# Shaping a nanobody against an SCP2 domain

The surface this nanobody covers is formed by two helical segments, a short loop and the neighbouring strands of an SCP2 domain-containing protein from Actinomycetes. It mixes nonpolar side chains with arginines and exposed backbone.

Target sequence: MSIEMPKVRYLSAEYLAELEKRGPRMPARPGLHVEIQYHIKDVPDGEDIKYYFRIHDGRLTEARLGTLEKSMCSLTMSYKNSVKVTTGELRPLVGLMTGRVRPSGDLARLRSMVPTLETEEFKALSSEVHDMTEY

Starting nanobody sequence: QVQLVESGGGLVQPRGSLRLSCAASGFTSEFYLMSWYRQAPGKEREMVSTINLLLDITNYSDSVKGRFTISRDNAKNTVYLHMNSLKPEDTAVYYCNAMSADDNPWGQGTQVTVSS

This is the structural model for those sequences.
Amino acid sequence: MSIEMPKVRYLSAEYLAELEKRGPRMPARPGLHVEIQYHIKDVPDGEDIKYYFRIHDGRLTEARLGTLEKSMCSLTMSYKNSVKVTTGELRPLVGLMTGRVRPSGDLARLRSMVPTLETEEFKALSSEVHDMTEY
Amino acid sequence: QVQLVESGGGLVQPRGSLRLSCAASGFTSEFYLMSWYRQAPGKEREMVSTINLLLDITNYSDSVKGRFTISRDNAKNTVYLHMNSLKPEDTAVYYCNAMSADDNPWGQGTQVTVSS
């Protein structure tokens, strides 16, 4: 007998809420504060999707649809590439290296998050959200 | 509109050195990935070197490793390719490419000729 976890639609408010809920389990990075604006382009049958993260001491504290009035940095990618990153088909570092994930703004701030992407803690959290997501 | 302008090409003897420059104009987005490519007559354009400012990583094709160095000055809008120990096989038009969130321009190219 198994109990299916409720599914959330990718990039919905519910999807972002699941990410935000897991923020306290991210590796702590004291002093690391980042605000990242995401811009997802080429969405099938839809408008671009914008959402943002606020990160405090290396941990996600907010994940919300919308646009920050003033963001430190941004990441732009196609919907297809964003799905590949989320599912693990495209490693985040490879996306950044090949231009499939395009940064803007405070690059040093974005770079400071890279060690977190490589941790087992972060990978486990990402897998949990992936397992409950409908694409 | 962002424009890339290469300079520094020319005729050089084997084992000689050249420094190519690529300057960008038109600034609304910062470039984070800058690259040099080259194209010899009758051949496809190939990657020579890249510098990724986000990851602080440089890469080189196997054919130029140890001889060429990519660098960027403090002004952030100029990238260089320092070419040492040049060989006739390095003869090509060299192109600069840059990438930002919104744009991926190419330069017009600069000719490098290494006499045989």

Residues are numbered sequentially along each chain, without an antibody numbering scheme. All structures and binding outcomes here are computer predictions, not measurements.

On the target, Leu93, Leu96, Met97, Leu107 and Arg111 lie in helices, Gly99 in the loop, and Arg102 and Pro103 in a strand. The nanobody's CDR2 faces the helices, while CDR1 and CDR3 meet the strand. Each mutant is compared with its parent, the best design up to that point.

## The helical patch and the strand

L55R+D103E reduces predicted binding. In the parent, CDR2's Leu55 packs against target Leu93 and Met97, while CDR3's Asp103 only grazes target Arg102. The mutant cannot be placed reliably on the target. A charged arginine seems ill suited to that nonpolar patch, although either mutation could be responsible.

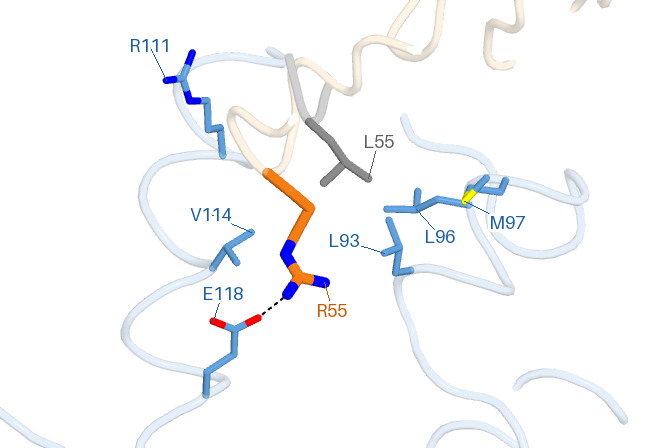
L55R near target Leu93, Leu96 and Met97, with the old side chain in gray, the new one in orange and target residues in blue. Throughout, dashed lines are the polar contacts of just the one model drawn; a bond that most other predictions lack is treated as absent in the text.

With L55V alone, computed binding goes down sharply and no dependable pose emerges. Valine is still hydrophobic, but it is shorter and branches next to the backbone. Reaching target Leu93 and Met97 probably takes leucine's length and shape as well as its nonpolar character.

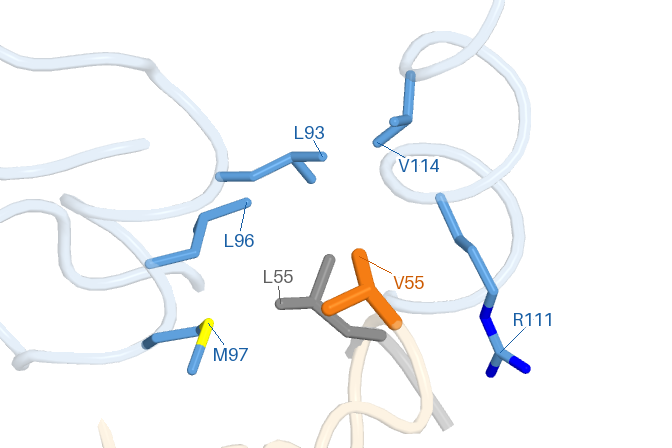
L55V beside target Leu93, Leu96 and Met97.

A101N, in CDR3, is expected to be a much weaker binder. The parent's Ala101 lightly touches target Thr76, Arg102, Pro103 and Ser104, whereas the mutant has no settled position. Such a close approach to the strands may leave no room for a larger, polar amide.

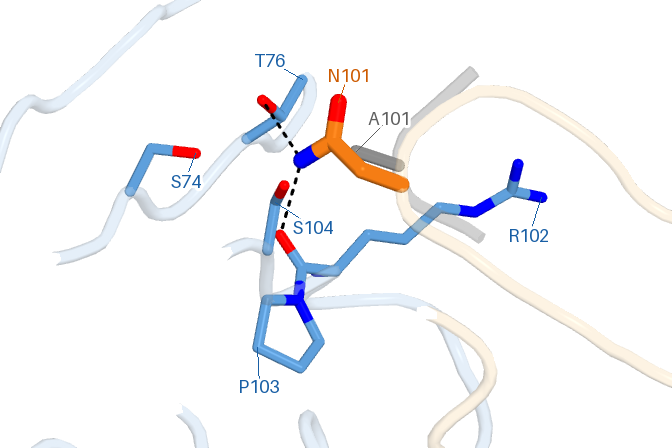
A101N near target Thr76, Arg102, Pro103 and Ser104.

Predicted affinity also decreases greatly with N52Y. CDR2's Asn52 just brushes target Leu96 and Met97, and with tyrosine there the complex becomes uncertain. The ring may be too bulky for the space, so a light contact need not mean a vacancy.

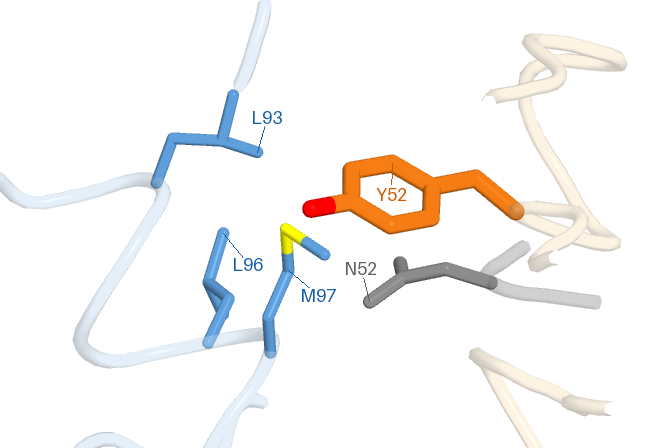
N52Y beside target Leu93, Leu96 and Met97.

L54P strongly reduces predicted binding. CDR2's Leu54 packs among target Leu96, Pro103, Leu107, Leu110 and Arg111, and makes a backbone hydrogen bond to Arg111. The mutant yields no trustworthy pose. Proline restricts backbone angles and lacks an amide hydrogen, so it may distort this loop.

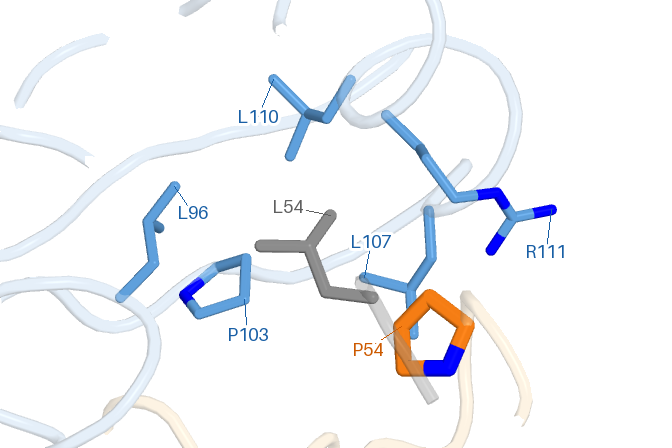
L54P, laid onto the parent's pose, among target Leu96, Pro103, Leu107, Leu110 and Arg111.

For Y32L, computed binding drops steeply. CDR1's Tyr32 lies against target Arg102 and Pro103, and the leucine mutant finds no clear way to dock. Arginine and proline both pack well against flat aromatic rings, a surface that leucine cannot supply.

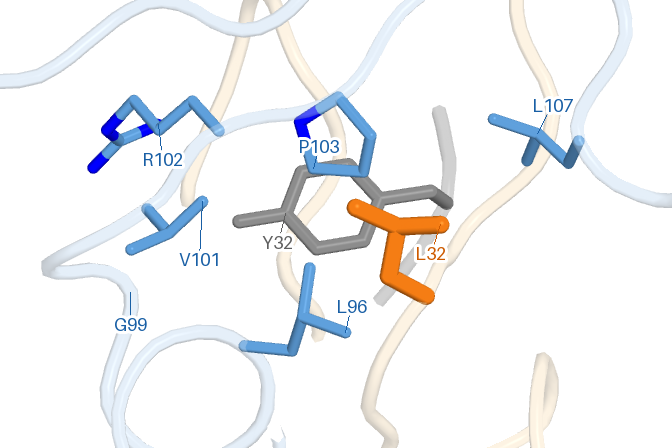
Y32L near target Val101, Arg102 and Pro103.

L54A+D103S improves predicted binding and becomes the parent. Ala54 only skims target Pro103, Leu107 and Arg111, giving up leucine's packing and backbone hydrogen bond, while the nanobody's Asp56 now packs against Arg111. Ser103 grazes target Arg102 just as aspartate did. The smaller residue at 54 may let CDR2 settle differently, but the gain cannot be assigned to either mutation alone.

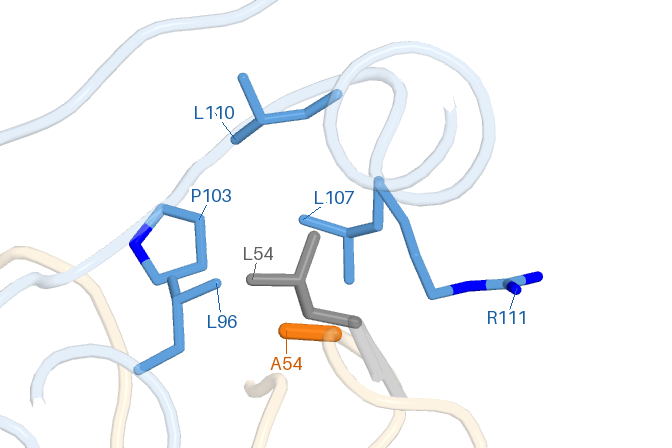
L54A among target Leu96, Pro103, Leu107, Leu110 and Arg111.

## Around the target's arginines

D56Y+S100Y is expected to bind far more weakly than this new parent. CDR2's Asp56 rests against target Arg111, and CDR3's Ser100 makes a backbone hydrogen bond to target Arg102. With both replaced by tyrosine, no reliable complex is found. Losing a negative charge beside one arginine or crowding the backbone near the other could each explain it.

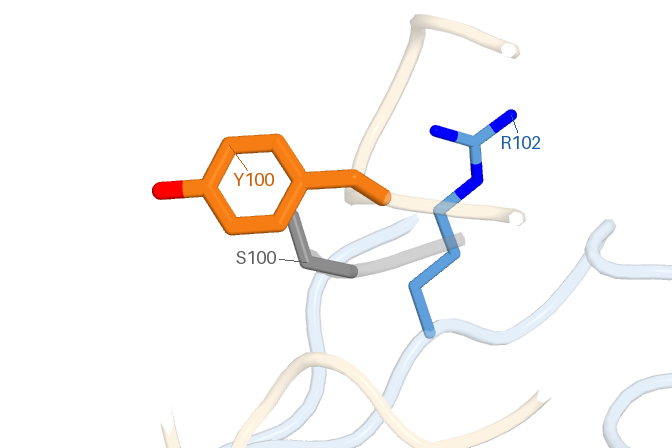
S100Y, laid onto the parent's pose, beside target Arg102.

Y32E+D56G likewise causes a large decrease in predicted affinity and leaves the pose undetermined. The mutant loses both the ring against target Arg102 and Pro103 and the side chain against Arg111. Glutamate might seem a natural partner for Arg102, but any such attraction does not rescue this pair.

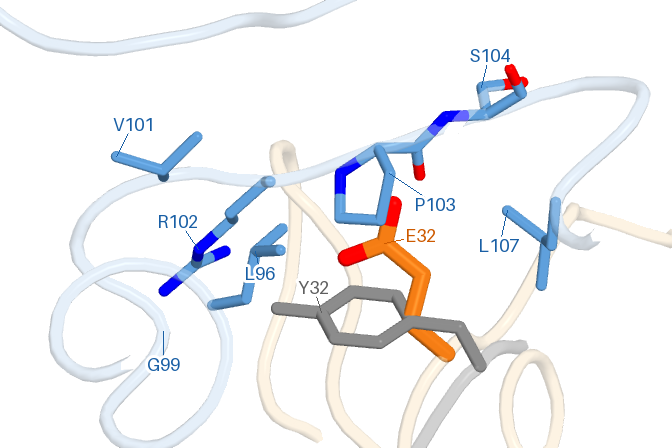
Y32E, laid onto the parent's pose, near target Val101, Arg102 and Pro103.

Computed binding goes down with N52I+D56E. Ile52 packs on target Met97, which asparagine only brushed, and the nanobody's Tyr32 gains packing on target Leu96 and hydrogen bonds to the backbone of Leu96 and Val101. However, Glu56 makes no consistent contact in place of aspartate's with Arg111, and the nanobody's Leu55 loses its packing on Leu96 and Met97. The new contacts apparently do not repay those losses.

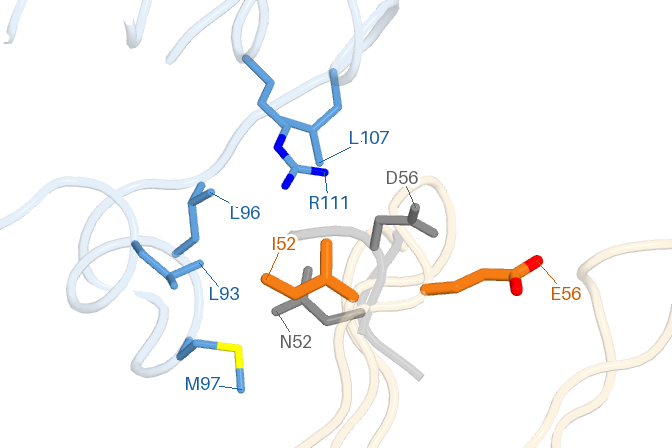
N52I+D56E near target Leu96, Met97 and Arg111.

## CDR1 against the loop and strand

Y32F increases predicted affinity and is carried forward. Phenylalanine packs against target Arg102 and Pro103 just as tyrosine does, so the contacts do not explain the gain. One possibility is that the ring does the useful work, while the hydroxyl is costly to remove from water.

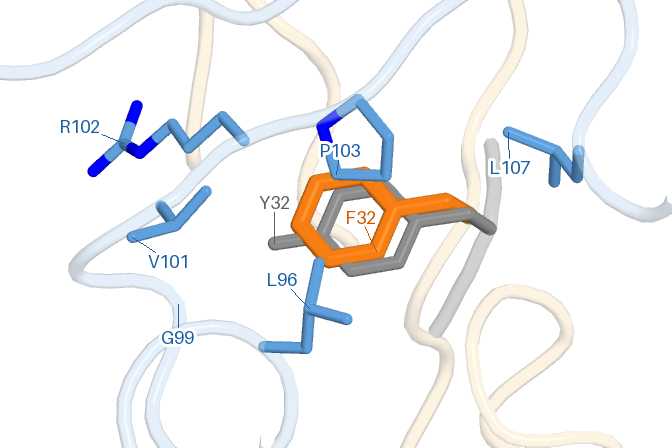
Y32F near target Val101, Arg102 and Pro103.

With F32D+D56Y, predicted binding is greatly reduced. The mutant trades the ring on target Arg102 and Pro103 for a small acid, and the acid on Arg111 for a ring, and it cannot be docked with confidence. The result fits an aromatic preference at 32, though the two effects are not separated.

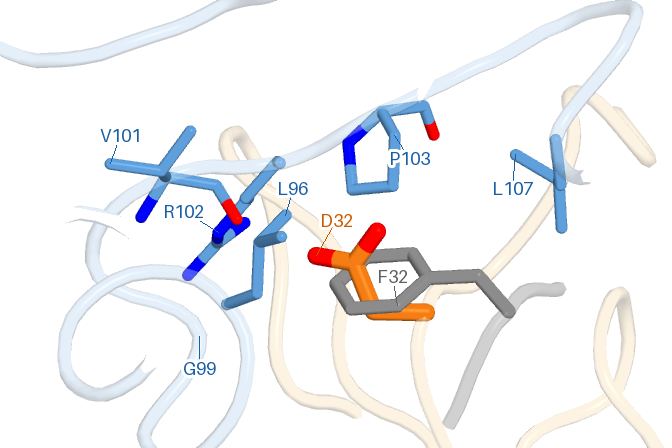
F32D, laid onto the parent's pose, near target Val101, Arg102 and Pro103.

L33M is expected to be a stronger binder and takes over as parent. CDR1's Leu33 lightly touches only target Met97, whereas Met33 also reaches Thr98 and Gly99. The contacts remain light, but a flexible, unbranched side chain may follow the surface better where the helix gives way to the loop.

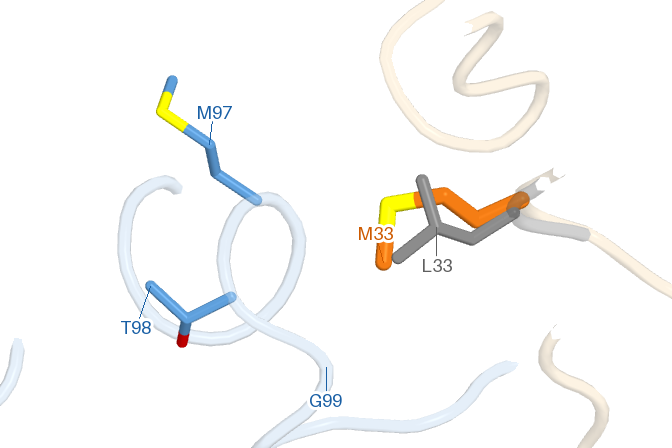
L33M beside target Met97, Thr98 and Gly99.

## CDR2 between the helices and CDR3 beside the strand

A54P sends computed binding far down. Alanine's light contacts with target Leu96, Pro103, Leu107 and Arg111 give way to an unresolved pose. Proline has now been costly in place of both leucine and alanine, which points to its backbone constraints as the likely cause.

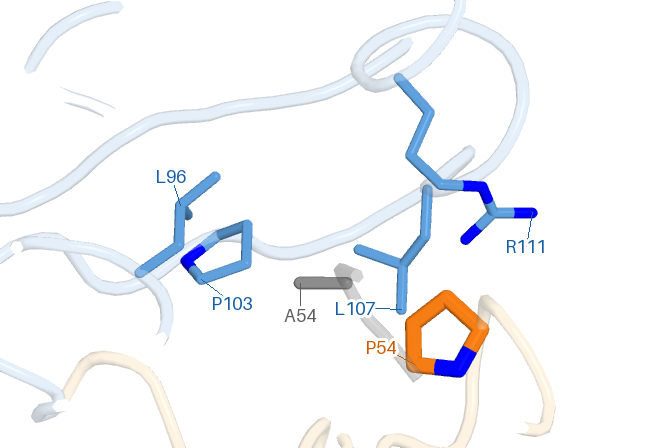
A54P, laid onto the parent's pose, among target Leu96, Pro103, Leu107 and Arg111.

Predicted affinity decreases with A54F. Where alanine barely makes contact, phenylalanine packs against target Leu96, Pro103, Leu107, Leu110, Arg111 and Val114 and restores the backbone hydrogen bond to Arg111. The nanobody's Leu55 also gains packing on target Leu93. These contacts do not account for the decline, and they show that a fuller interface need not be predicted to bind better.

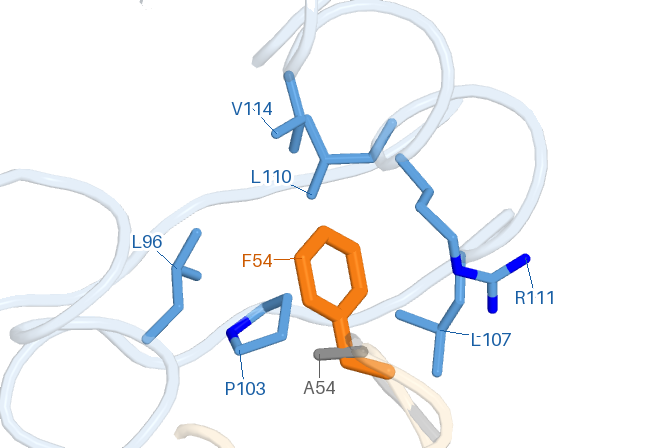
A54F among target Leu96, Pro103, Leu107, Leu110, Arg111 and Val114.

S103P is expected to be a far weaker binder. The nanobody's Ser103 hardly touches target Arg102, yet the mutant has no convincing pose. With so little direct contact to lose, proline probably acts by changing the shape of CDR3.

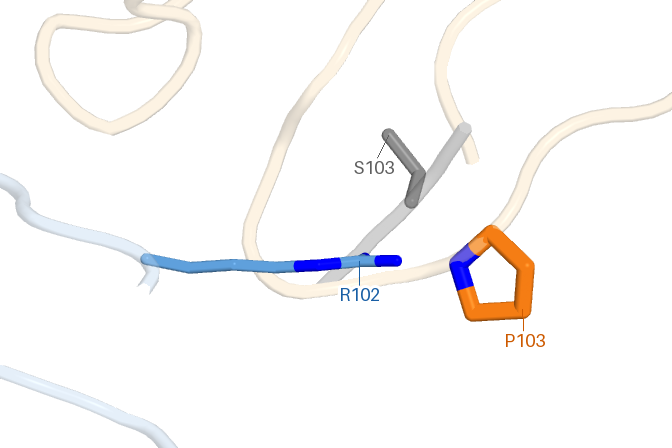
S103P, laid onto the parent's pose, beside target Arg102.

A54L+S100T markedly reduces predicted binding. Leu54 regains packing on target Leu96, Pro103, Leu107 and Arg111, along with the backbone hydrogen bond, and Thr100 keeps serine's backbone hydrogen bond to Arg102. The nanobody's Phe32 and Leu55 add packing on target Gly99 and Leu93, respectively. The contacts offer no explanation, and the cost could come from bulk at 54, branching at 100, or both.

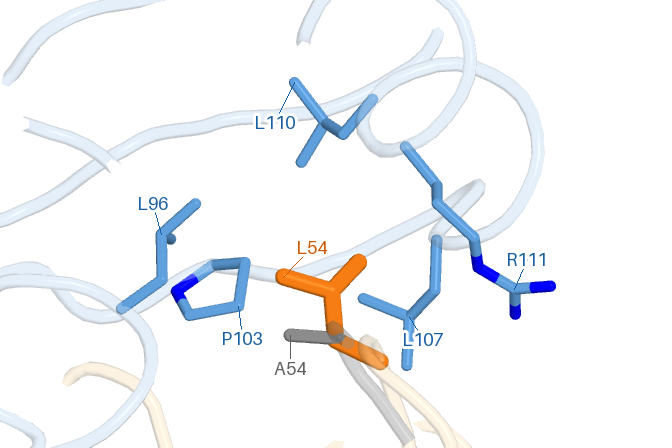
A54L among target Leu96, Pro103, Leu107, Leu110 and Arg111.

## The whole interface

The best design carries Y32F+L33M+L54A+D103S. Its predicted binding is far better than that of the starting nanobody, and its interface is modelled with confidence.

Final nanobody sequence: QVQLVESGGGLVQPRGSLRLSCAASGFTSEFFMMSWYRQAPGKEREMVSTINLALDITNYSDSVKGRFTISRDNAKNTVYLHMNSLKPEDTAVYYCNAMSADSNPWGQGTQVTVSS

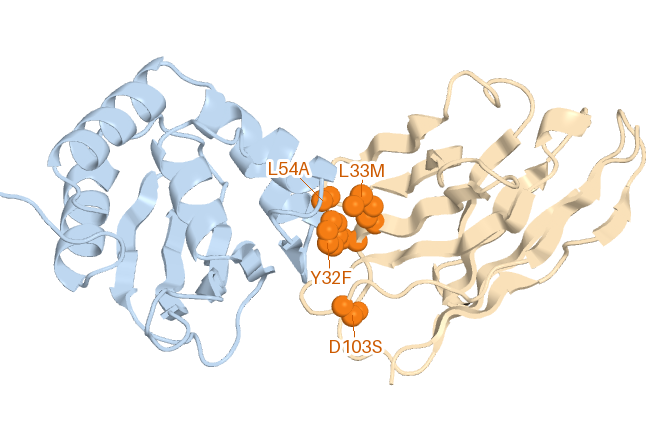
The final complex, with the target in pale blue, the nanobody in pale orange and the side chains that differ from the start as orange spheres.

The predictions favor a binder that holds both the strand and the helices. Along the strand, the nanobody's Phe32 packs on target Arg102 and Pro103, its Met99 packs on Gly99 and Arg102, and its Ser100 makes a backbone hydrogen bond to Arg102. At the helices, its Leu55 packs on target Leu96 and Met97, its Asn52 hydrogen-bonds to the backbone of Leu96, and its Leu53 makes a backbone hydrogen bond to Arg111.

Among the nanobody side chains tried, the predictions favor an aromatic ring without a hydroxyl at 32, flexible methionine at 33, leucine at 55, and small residues at 52, 54 and 101. Asp56, Ser100 and Ser103 are reasonable to keep, though the evidence comes mostly from paired mutations. They disfavor proline at 54 or 103, a shorter side chain at 55, loss of the ring at 32, and large rings at 52 or 54, even when the added bulk makes more contacts.